The target is a helix-turn-helix protein.

Target sequence: MGKATQTQQIKQYLESGGTLTALSALEKFGCMRLAARINDLRKDKLPIASRTITKGDKRFAEYYINTL

Starting minibinder sequence: SDLDYTLADLDFLQDVVDILYLIMLETPPGKVLAAVAKQIPKILKAAKAMSPKMRRLIRKLVRELKKAKSPKQIKRVTNKYYRTHERLQRAHNQ

Structure prediction before any mutation:
């Protein structure tokens, strides 16, 4: 059995209730292209939501699955 | 032309800029340069999947990051490419 892909690792983390930003995806999974991985998972019908978080004077996307 | 970039290029540039900003905000100032330098090989590797024009833009960004000698200079480079992304996104939204 091969190692889980970056996309599968992200899927499993989000399904477990985790949240991701571009930096945390890089730190956790070595993923430099989070937006592309989220697009792939949405095409596979995973119900990934996003929200805007503010840090300093900049706004960032944060991705999650609402499990409730 | 700004329209020579793909949508994938724009998503990638957004991710790169977000990563750099978040490093600056979440990393102690004395460690910012090292934290950014650690990401450069990863940025360059990921850029290989992008258009030739985006690869050239990313190489320029990386050269500017490598020349930076302080967190303030990293922020200046990052702001420049944040504004570049905004300009490219506006061109594609029309």
């Amino acid at each position: 059995m091969g190692k889980a892909t970056q996309t599968q690792q992200i899927k499993q983390y989000l399904e477990s209730g985790g949240t991701l930003t571009a930096l945390s995806a890089l730190e956790k999974f070595g993923c430099m292209r989070l937006a592309a991985r989220i697009n792939d998972l949405r095409k596979d019908k995973l119900p990934i939501a996003s929200r805007t978080i503010t840090k300093g004077d900049k706004r960032f996307a944060e991705y999650y699955i609402n499990t409730l | 032309s700004d329209l020579d970039y793909t949508l994938a290029d724009l998503d990638f540039l957004q991710d790169v800029v977000d990563i750099l900003y978040l490093i600056m905000l979440e990393t102690p100032p004395g460690k910012v340069l090292a934290a950014v330098a650690k990401q450069i090989p990863k940025i360059l590797k990921a850029a290989k999947a992008m258009s030739p024009k985006m690869r050239r833009l990313i190489r320029k960004l990386v050269r500017e990051l490598k020349k930076a000698k302080s967190p303030k200079q990293i922020k200046r480079v990052t702001n420049k490419y944040y504004r570049t992304h905004e300009r490219l996104q506006r061109a594609h939204n029309q």

All structures here, and all verdicts on whether a mutation helps, harms or preserves binding, are computed rather than measured.

Candidate 1. What happens when the starting binder takes four mutations: Asp11 to Leu, Asp18 to Lys, Ile19 to Lys and Leu25 to Glu?

Result: Predicted affinity falls sharply, and the binder cannot be placed reliably on the target. Binder Ile19 originally rests against target Ala22, Leu23, Leu26 and Met32, while Asp18 and Leu25 both meet target Phe60. New charges probably suit these nonpolar surfaces poorly, though no single mutation can be blamed.

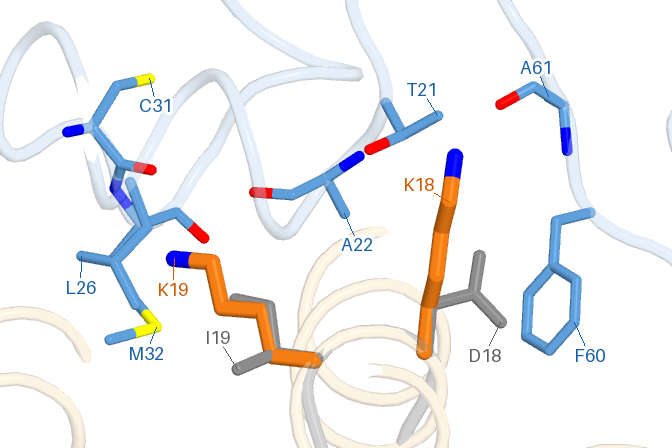
Ile19 to Lys and Asp18 to Lys are laid onto the starting pose, with old side chains gray, new ones orange and target residues, including Ala22, Met32 and Phe60, blue. Throughout, dashed lines are the polar contacts of just the one model drawn; the text counts only contacts that most of the models share.

Candidate 2. How does Asp18 to Leu fare alone?

Result: It scores below the starting design. Either side chain lies against target Phe60, so making this first-helix position hydrophobic adds no new partner. The loss suggests that aspartate offers something beyond packing.

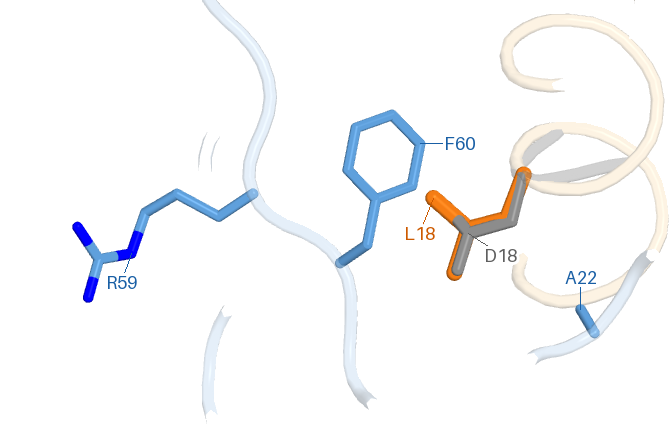
Asp18 to Leu is shown with target Ala22, Arg59 and Phe60.

Candidate 3. What does Ala8 to Ile do, earlier in the same helix?

Result: The mutation is predicted to weaken binding, so the start remains the best design so far. Both residues only graze target Arg33. Elsewhere, binder Lys42 gains contact with target Met32 and binder Ile23 loses target Leu23, an exchange that does not clearly explain the loss.

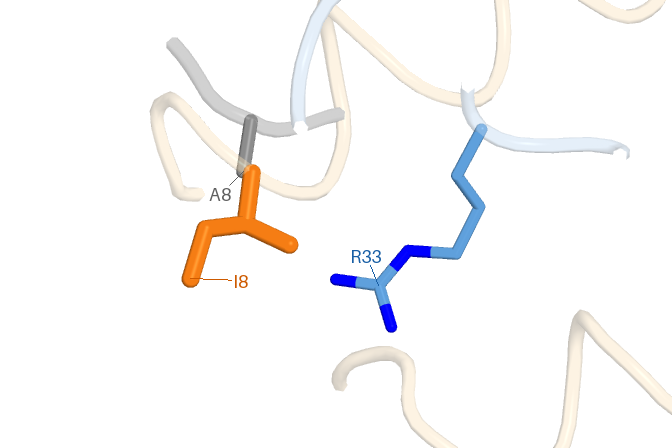
Ala8 to Ile appears beside target Arg33.

Candidate 4. What follows from Met24 to Leu, also in the first helix?

Result: Predicted affinity rises, and Leu24 is carried forward. Methionine has no stable partner on the target, whereas leucine settles against target Lys58, plausibly using the hydrocarbon part of that side chain.

Other contacts shift too. Binder Gln14 gains a hydrogen bond to target Tyr63, and binder Asp15 packs against target Leu34 and Ala35. In exchange, binder Ile19 leaves target Leu26, binder Tyr21 leaves target Phe60, and binder Glu26 loses its salt bridge to target Lys55.

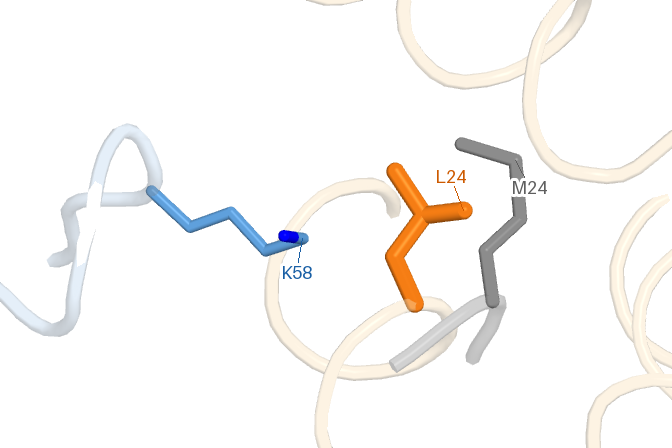
Met24 to Leu is drawn with target Lys58.

Candidate 5. With Leu24 in place, what is the effect of Asp18 to Glu?

Result: There is a large predicted loss. In the best design so far, binder Asp18 touches target Phe60 and hydrogen bonds to the backbone of target Ala61. Glutamate keeps the charge and the packing but loses the bond, probably because its extra carbon misplaces the carboxylate. The wider contact shifts that came with Leu24 also reverse.

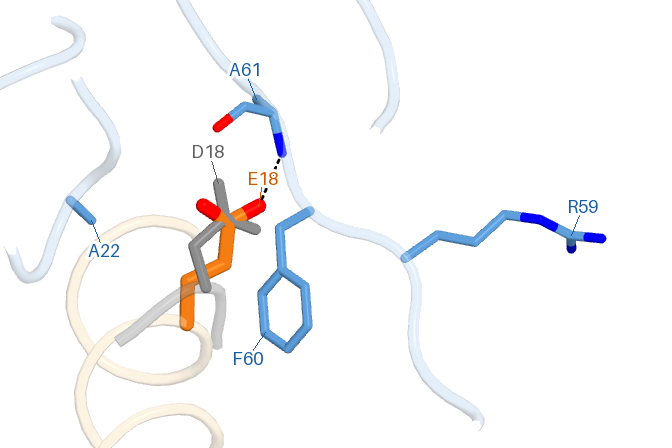
Asp18 to Glu is shown near target Arg59, Phe60 and Ala61.

Candidate 6. How does the design respond to Asp15 to Leu?

Result: It scores far below the best design so far, with no dependable model of the complex. Binder Asp15, in the first helix, nestles against target Arg33, Leu34 and Ala35 and hydrogen bonds to the backbone of the latter two. Aspartate is well suited to the exposed backbone NH groups at the start of a helix. A leucine side chain cannot accept such bonds, which likely costs the binder an anchor.

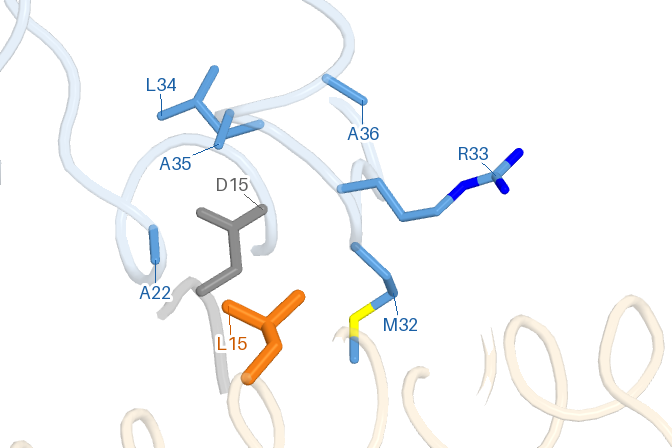
Asp15 to Leu appears with target Arg33, Leu34 and Ala35.

Candidate 7. What comes of combining Phe12 to Tyr, Asp18 to Gln, Lys75 to Arg and Tyr82 to Leu?

Result: Predicted affinity falls steeply. Binder Gln18, like glutamate, misses the backbone of target Ala61. In the binder's fourth helix, Arg75 loses the salt bridge that lysine makes with target Asp57, and Leu82 trades packing against target Arg59 for a faint touch on Lys58. Binder position 12 remains at the margin. Any of the lost contacts could contribute.

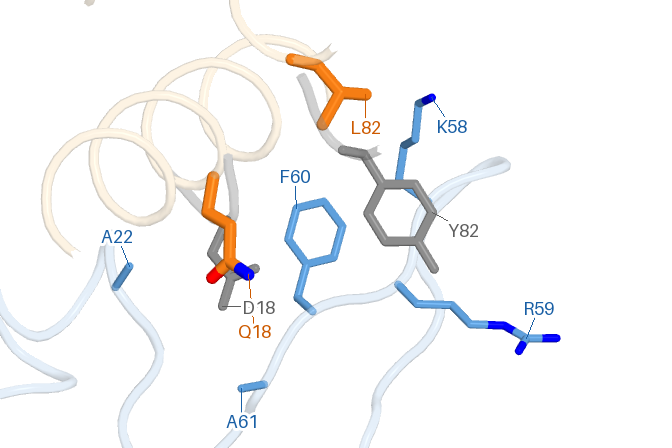
Asp18 to Gln and Tyr82 to Leu are shown with target Lys58, Arg59, Phe60 and Ala61.

Candidate 8. What about Tyr21 to Phe, Leu25 to Ala, Ala49 to Gln and Met50 to Leu together?

Result: The set is predicted to weaken binding greatly. Binder Leu25 spans target Lys55, Lys58 and Phe60, but the small alanine reaches only Lys55. Binder Phe21 exchanges target Arg59 for Phe60, and binder Asp18 loses its backbone bond. At target Arg33, Gln49 adds a hydrogen bond while Leu50 nearly loses touch. Thinner packing over the target's strands is a plausible cause, though it is not tested separately.

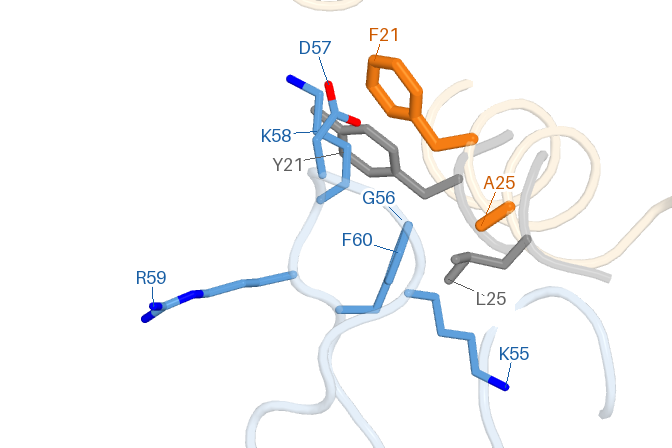
Tyr21 to Phe and Leu25 to Ala are drawn with the target stretch from Lys55 to Phe60.

Candidate 9. How does Asp15 to Ile compare with the best design so far?

Result: It scores far lower. Isoleucine lies against target Met32 and makes neither backbone bond to target Leu34 and Ala35. Nearby, binder Asp11 loses target Ala35 and Asn39, and binder Gln14 loses target Tyr63. As with leucine, a nonpolar side chain seems unable to replace the aspartate's hydrogen bonds.

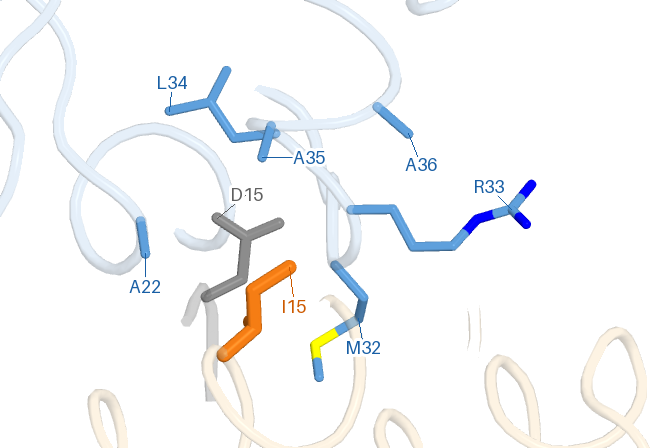
Asp15 to Ile is shown among target Met32, Arg33, Leu34 and Ala35.

Candidate 10. What happens with Ala8 to Trp, Asp18 to Tyr, Gln39 to Ile and Ile43 to Arg?

Result: The predicted loss is large, and the binder's position becomes too uncertain to assign new contacts. The set removes the aspartate that bonds to target Ala61 and puts a charge where binder Ile43, in the second helix, meets the nonpolar target Met32. Both could be costly, as could the added bulk.

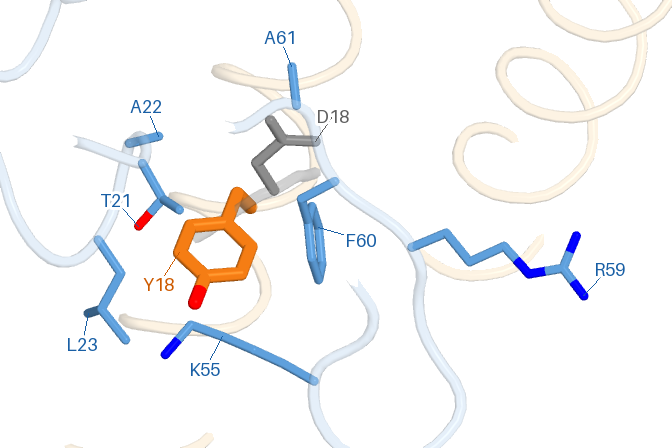
Asp18 to Tyr appears with target residues including Ala22, Phe60 and Ala61.

Candidate 11. What is the effect of Phe12 to Val?

Result: Predicted affinity falls a long way. Phenylalanine only brushes target Met32 and Arg33, and valine actually packs against Arg33, so the direct contacts do not explain it. Binder Asp11 and Gln14 lose their hydrogen bonds to target Asn39 and Tyr63, hinting that the ring helps position the first helix.

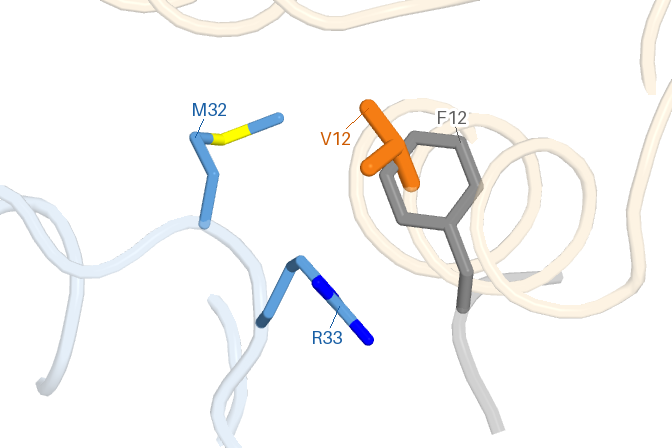
Phe12 to Val is drawn beside target Met32 and Arg33.

Candidate 12. What does Lys42 to Val do in the second helix?

Result: It is predicted to weaken binding markedly. The long lysine side chain lies across target Leu26 and Met32, while valine reaches only Met32. Binder Phe12 gains contact with Met32 as well, apparently without compensating. Reach toward Leu26 may be what matters here.

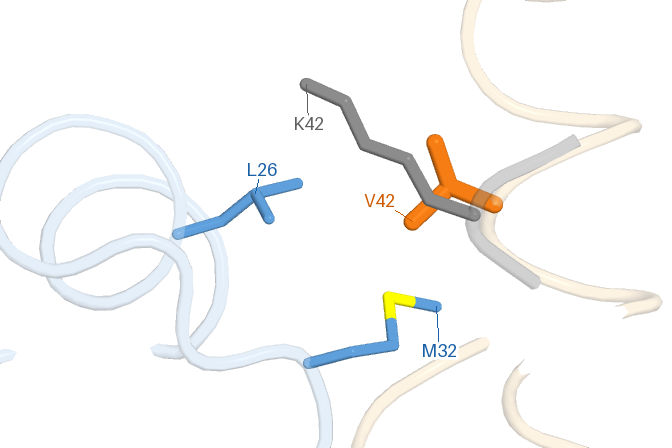
Lys42 to Val is shown with target Leu26 and Met32.

Candidate 13. How does Asn79 to Tyr fare in the fourth helix?

Result: This brings a large predicted loss. Asparagine makes a glancing contact with target Asp57, and tyrosine finds no lasting partner. That difference alone explains little, but the wider contact shifts that came with Leu24 reverse again, so the bulky ring may alter how the binder sits.

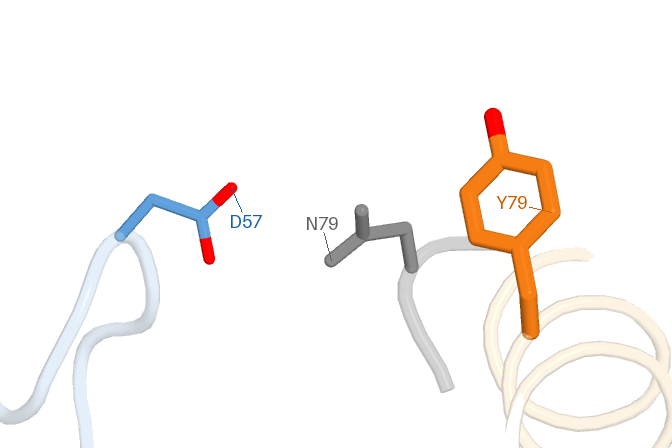
Asn79 to Tyr appears with target Asp57.

Candidate 14. What follows from Asp18 to Ser?

Result: The candidate scores far below the best design so far. Serine still touches target Phe60 but makes no bond to the backbone of target Ala61, and binder Gln14 and Asp15 lose contacts too. Since smaller, longer and nonpolar replacements all lower predicted affinity, this site appears to need both the length and the carboxylate of aspartate.

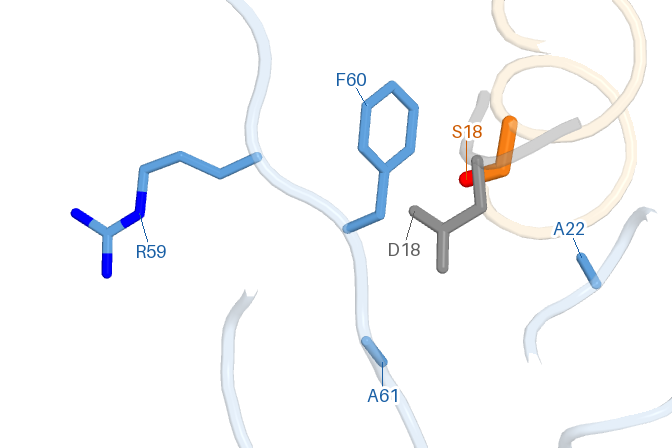
Asp18 to Ser is drawn near target Ala22, Phe60 and Ala61.

Candidate 15. What happens with Leu22 to Ile in the first helix?

Result: There is a predicted gain, and Ile22 joins Leu24 in the best design so far. Both isomers contact target Thr21, Leu23 and Phe60. Isoleucine's branching may fit this largely nonpolar patch better, but the unchanged partners leave the reason open.

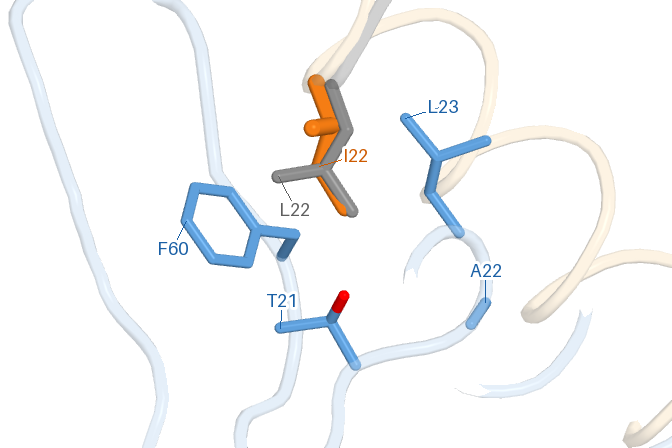
Leu22 to Ile is shown with target Thr21, Leu23 and Phe60.

Candidate 16. What comes of adding Tyr21 to Phe, Gln39 to Val, Lys42 to Leu and Ala49 to Ser?

Result: Predicted affinity is about unchanged, and the mutations are not kept. Binder Phe21 retains target Lys58 and Arg59, Val39 skims target Leu26 as glutamine does, and Ser49 adds a hydrogen bond to target Arg33. Unlike valine at that position, binder Leu42 covers both target Leu26 and Met32, consistent with reach mattering more than charge.

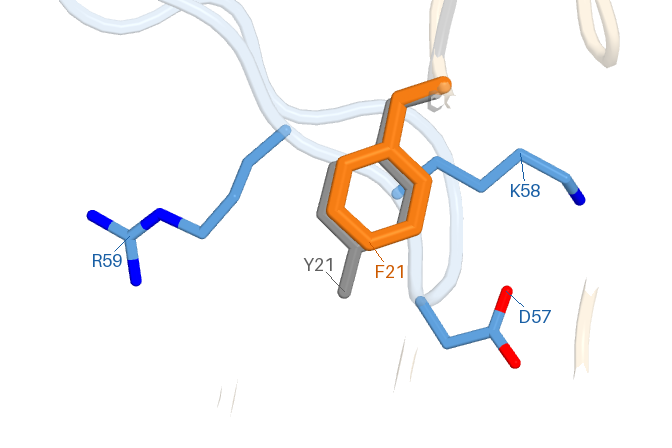
Tyr21 to Phe appears beside target Asp57, Lys58 and Arg59.

Candidate 17. How does the design respond to Asp11 to Leu, Ile22 to Leu, Gln39 to Val and Lys75 to Asn?

Result: Together they are predicted to strengthen binding, and all four are kept. Binder Leu11 gives up a hydrogen bond to target Asn39 but packs more broadly, across Ala35, Ala36 and Asn39, where the alanines offer a nonpolar surface. Binder Asn75 replaces a salt bridge to target Asp57 with hydrogen bonds to Asp57 and Lys58, and removes a positive charge from beside that lysine. Binder Asn79 also gains a bond to Asp57.

Binder positions 22 and 39 keep their partners. The gain belongs to the whole set, so it does not show that returning to Leu22 helps.

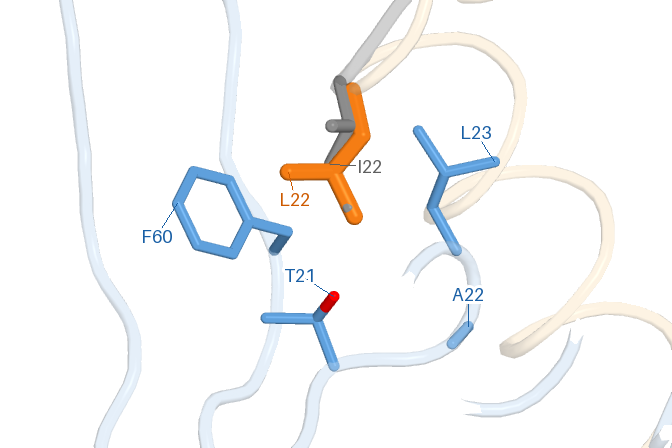
Ile22 to Leu is drawn with target Thr21, Leu23 and Phe60.

Candidate 17 is the best design overall, with predicted affinity far above the start. Its net mutations are Asp11 to Leu, Met24 to Leu, Gln39 to Val and Lys75 to Asn.

Final sequence: SDLDYTLADLLFLQDVVDILYLILLETPPGKVLAAVAKVIPKILKAAKAMSPKMRRLIRKLVRELKKAKSPKQINRVTNKYYRTHERLQRAHNQ

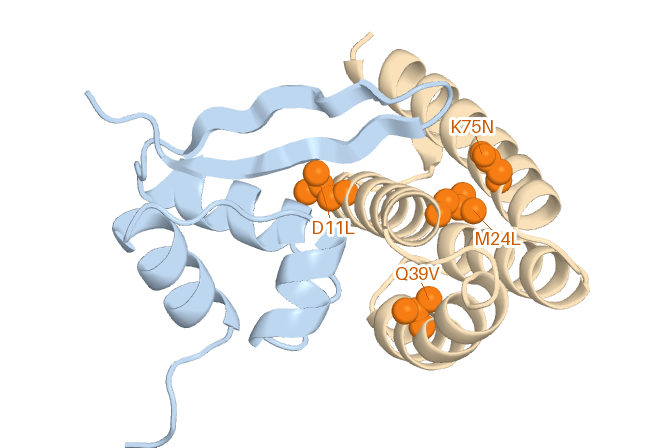
The whole final complex shows the target in pale blue and the binder in pale orange, with side chains that differ from the start as orange spheres.

For this target, the predictions favor a first helix with two aspartates aimed at the target's backbone: Asp15 for Leu34 and Ala35, and Asp18 for Ala61. Binder Gln14 adds a hydrogen bond to target Tyr63. Around this polar core, they favor branched nonpolar side chains: Ile19 against target Ala22, Leu23 and Met32, Leu24 against target Lys58, and Leu25 across target Lys55, Lys58 and Phe60. Binder position 22 takes leucine or isoleucine, with isoleucine ahead in the direct comparison. An aromatic ring at 21 covers target Lys58 and Arg59, and leucine at 11 fits the best combination.

The second helix supports these contacts with Ile43 and Ala46 against target Met32 and a side chain at 42 long enough to reach target Leu26, while the binder's loop residue Met50 meets target Arg33. In the fourth helix, the best design sets neutral hydrogen-bonding residues at 75 and 79 beside target Asp57, and Tyr82 against target Arg59.

The predictions argue against replacing either aspartate, even with glutamate at 18, and against valine at 12 or 42, isoleucine at 8 and tyrosine at 79. New charges at binder positions 19, 25 and 43, or a small residue at 25, also look unfavorable, although that evidence comes only from combined mutations.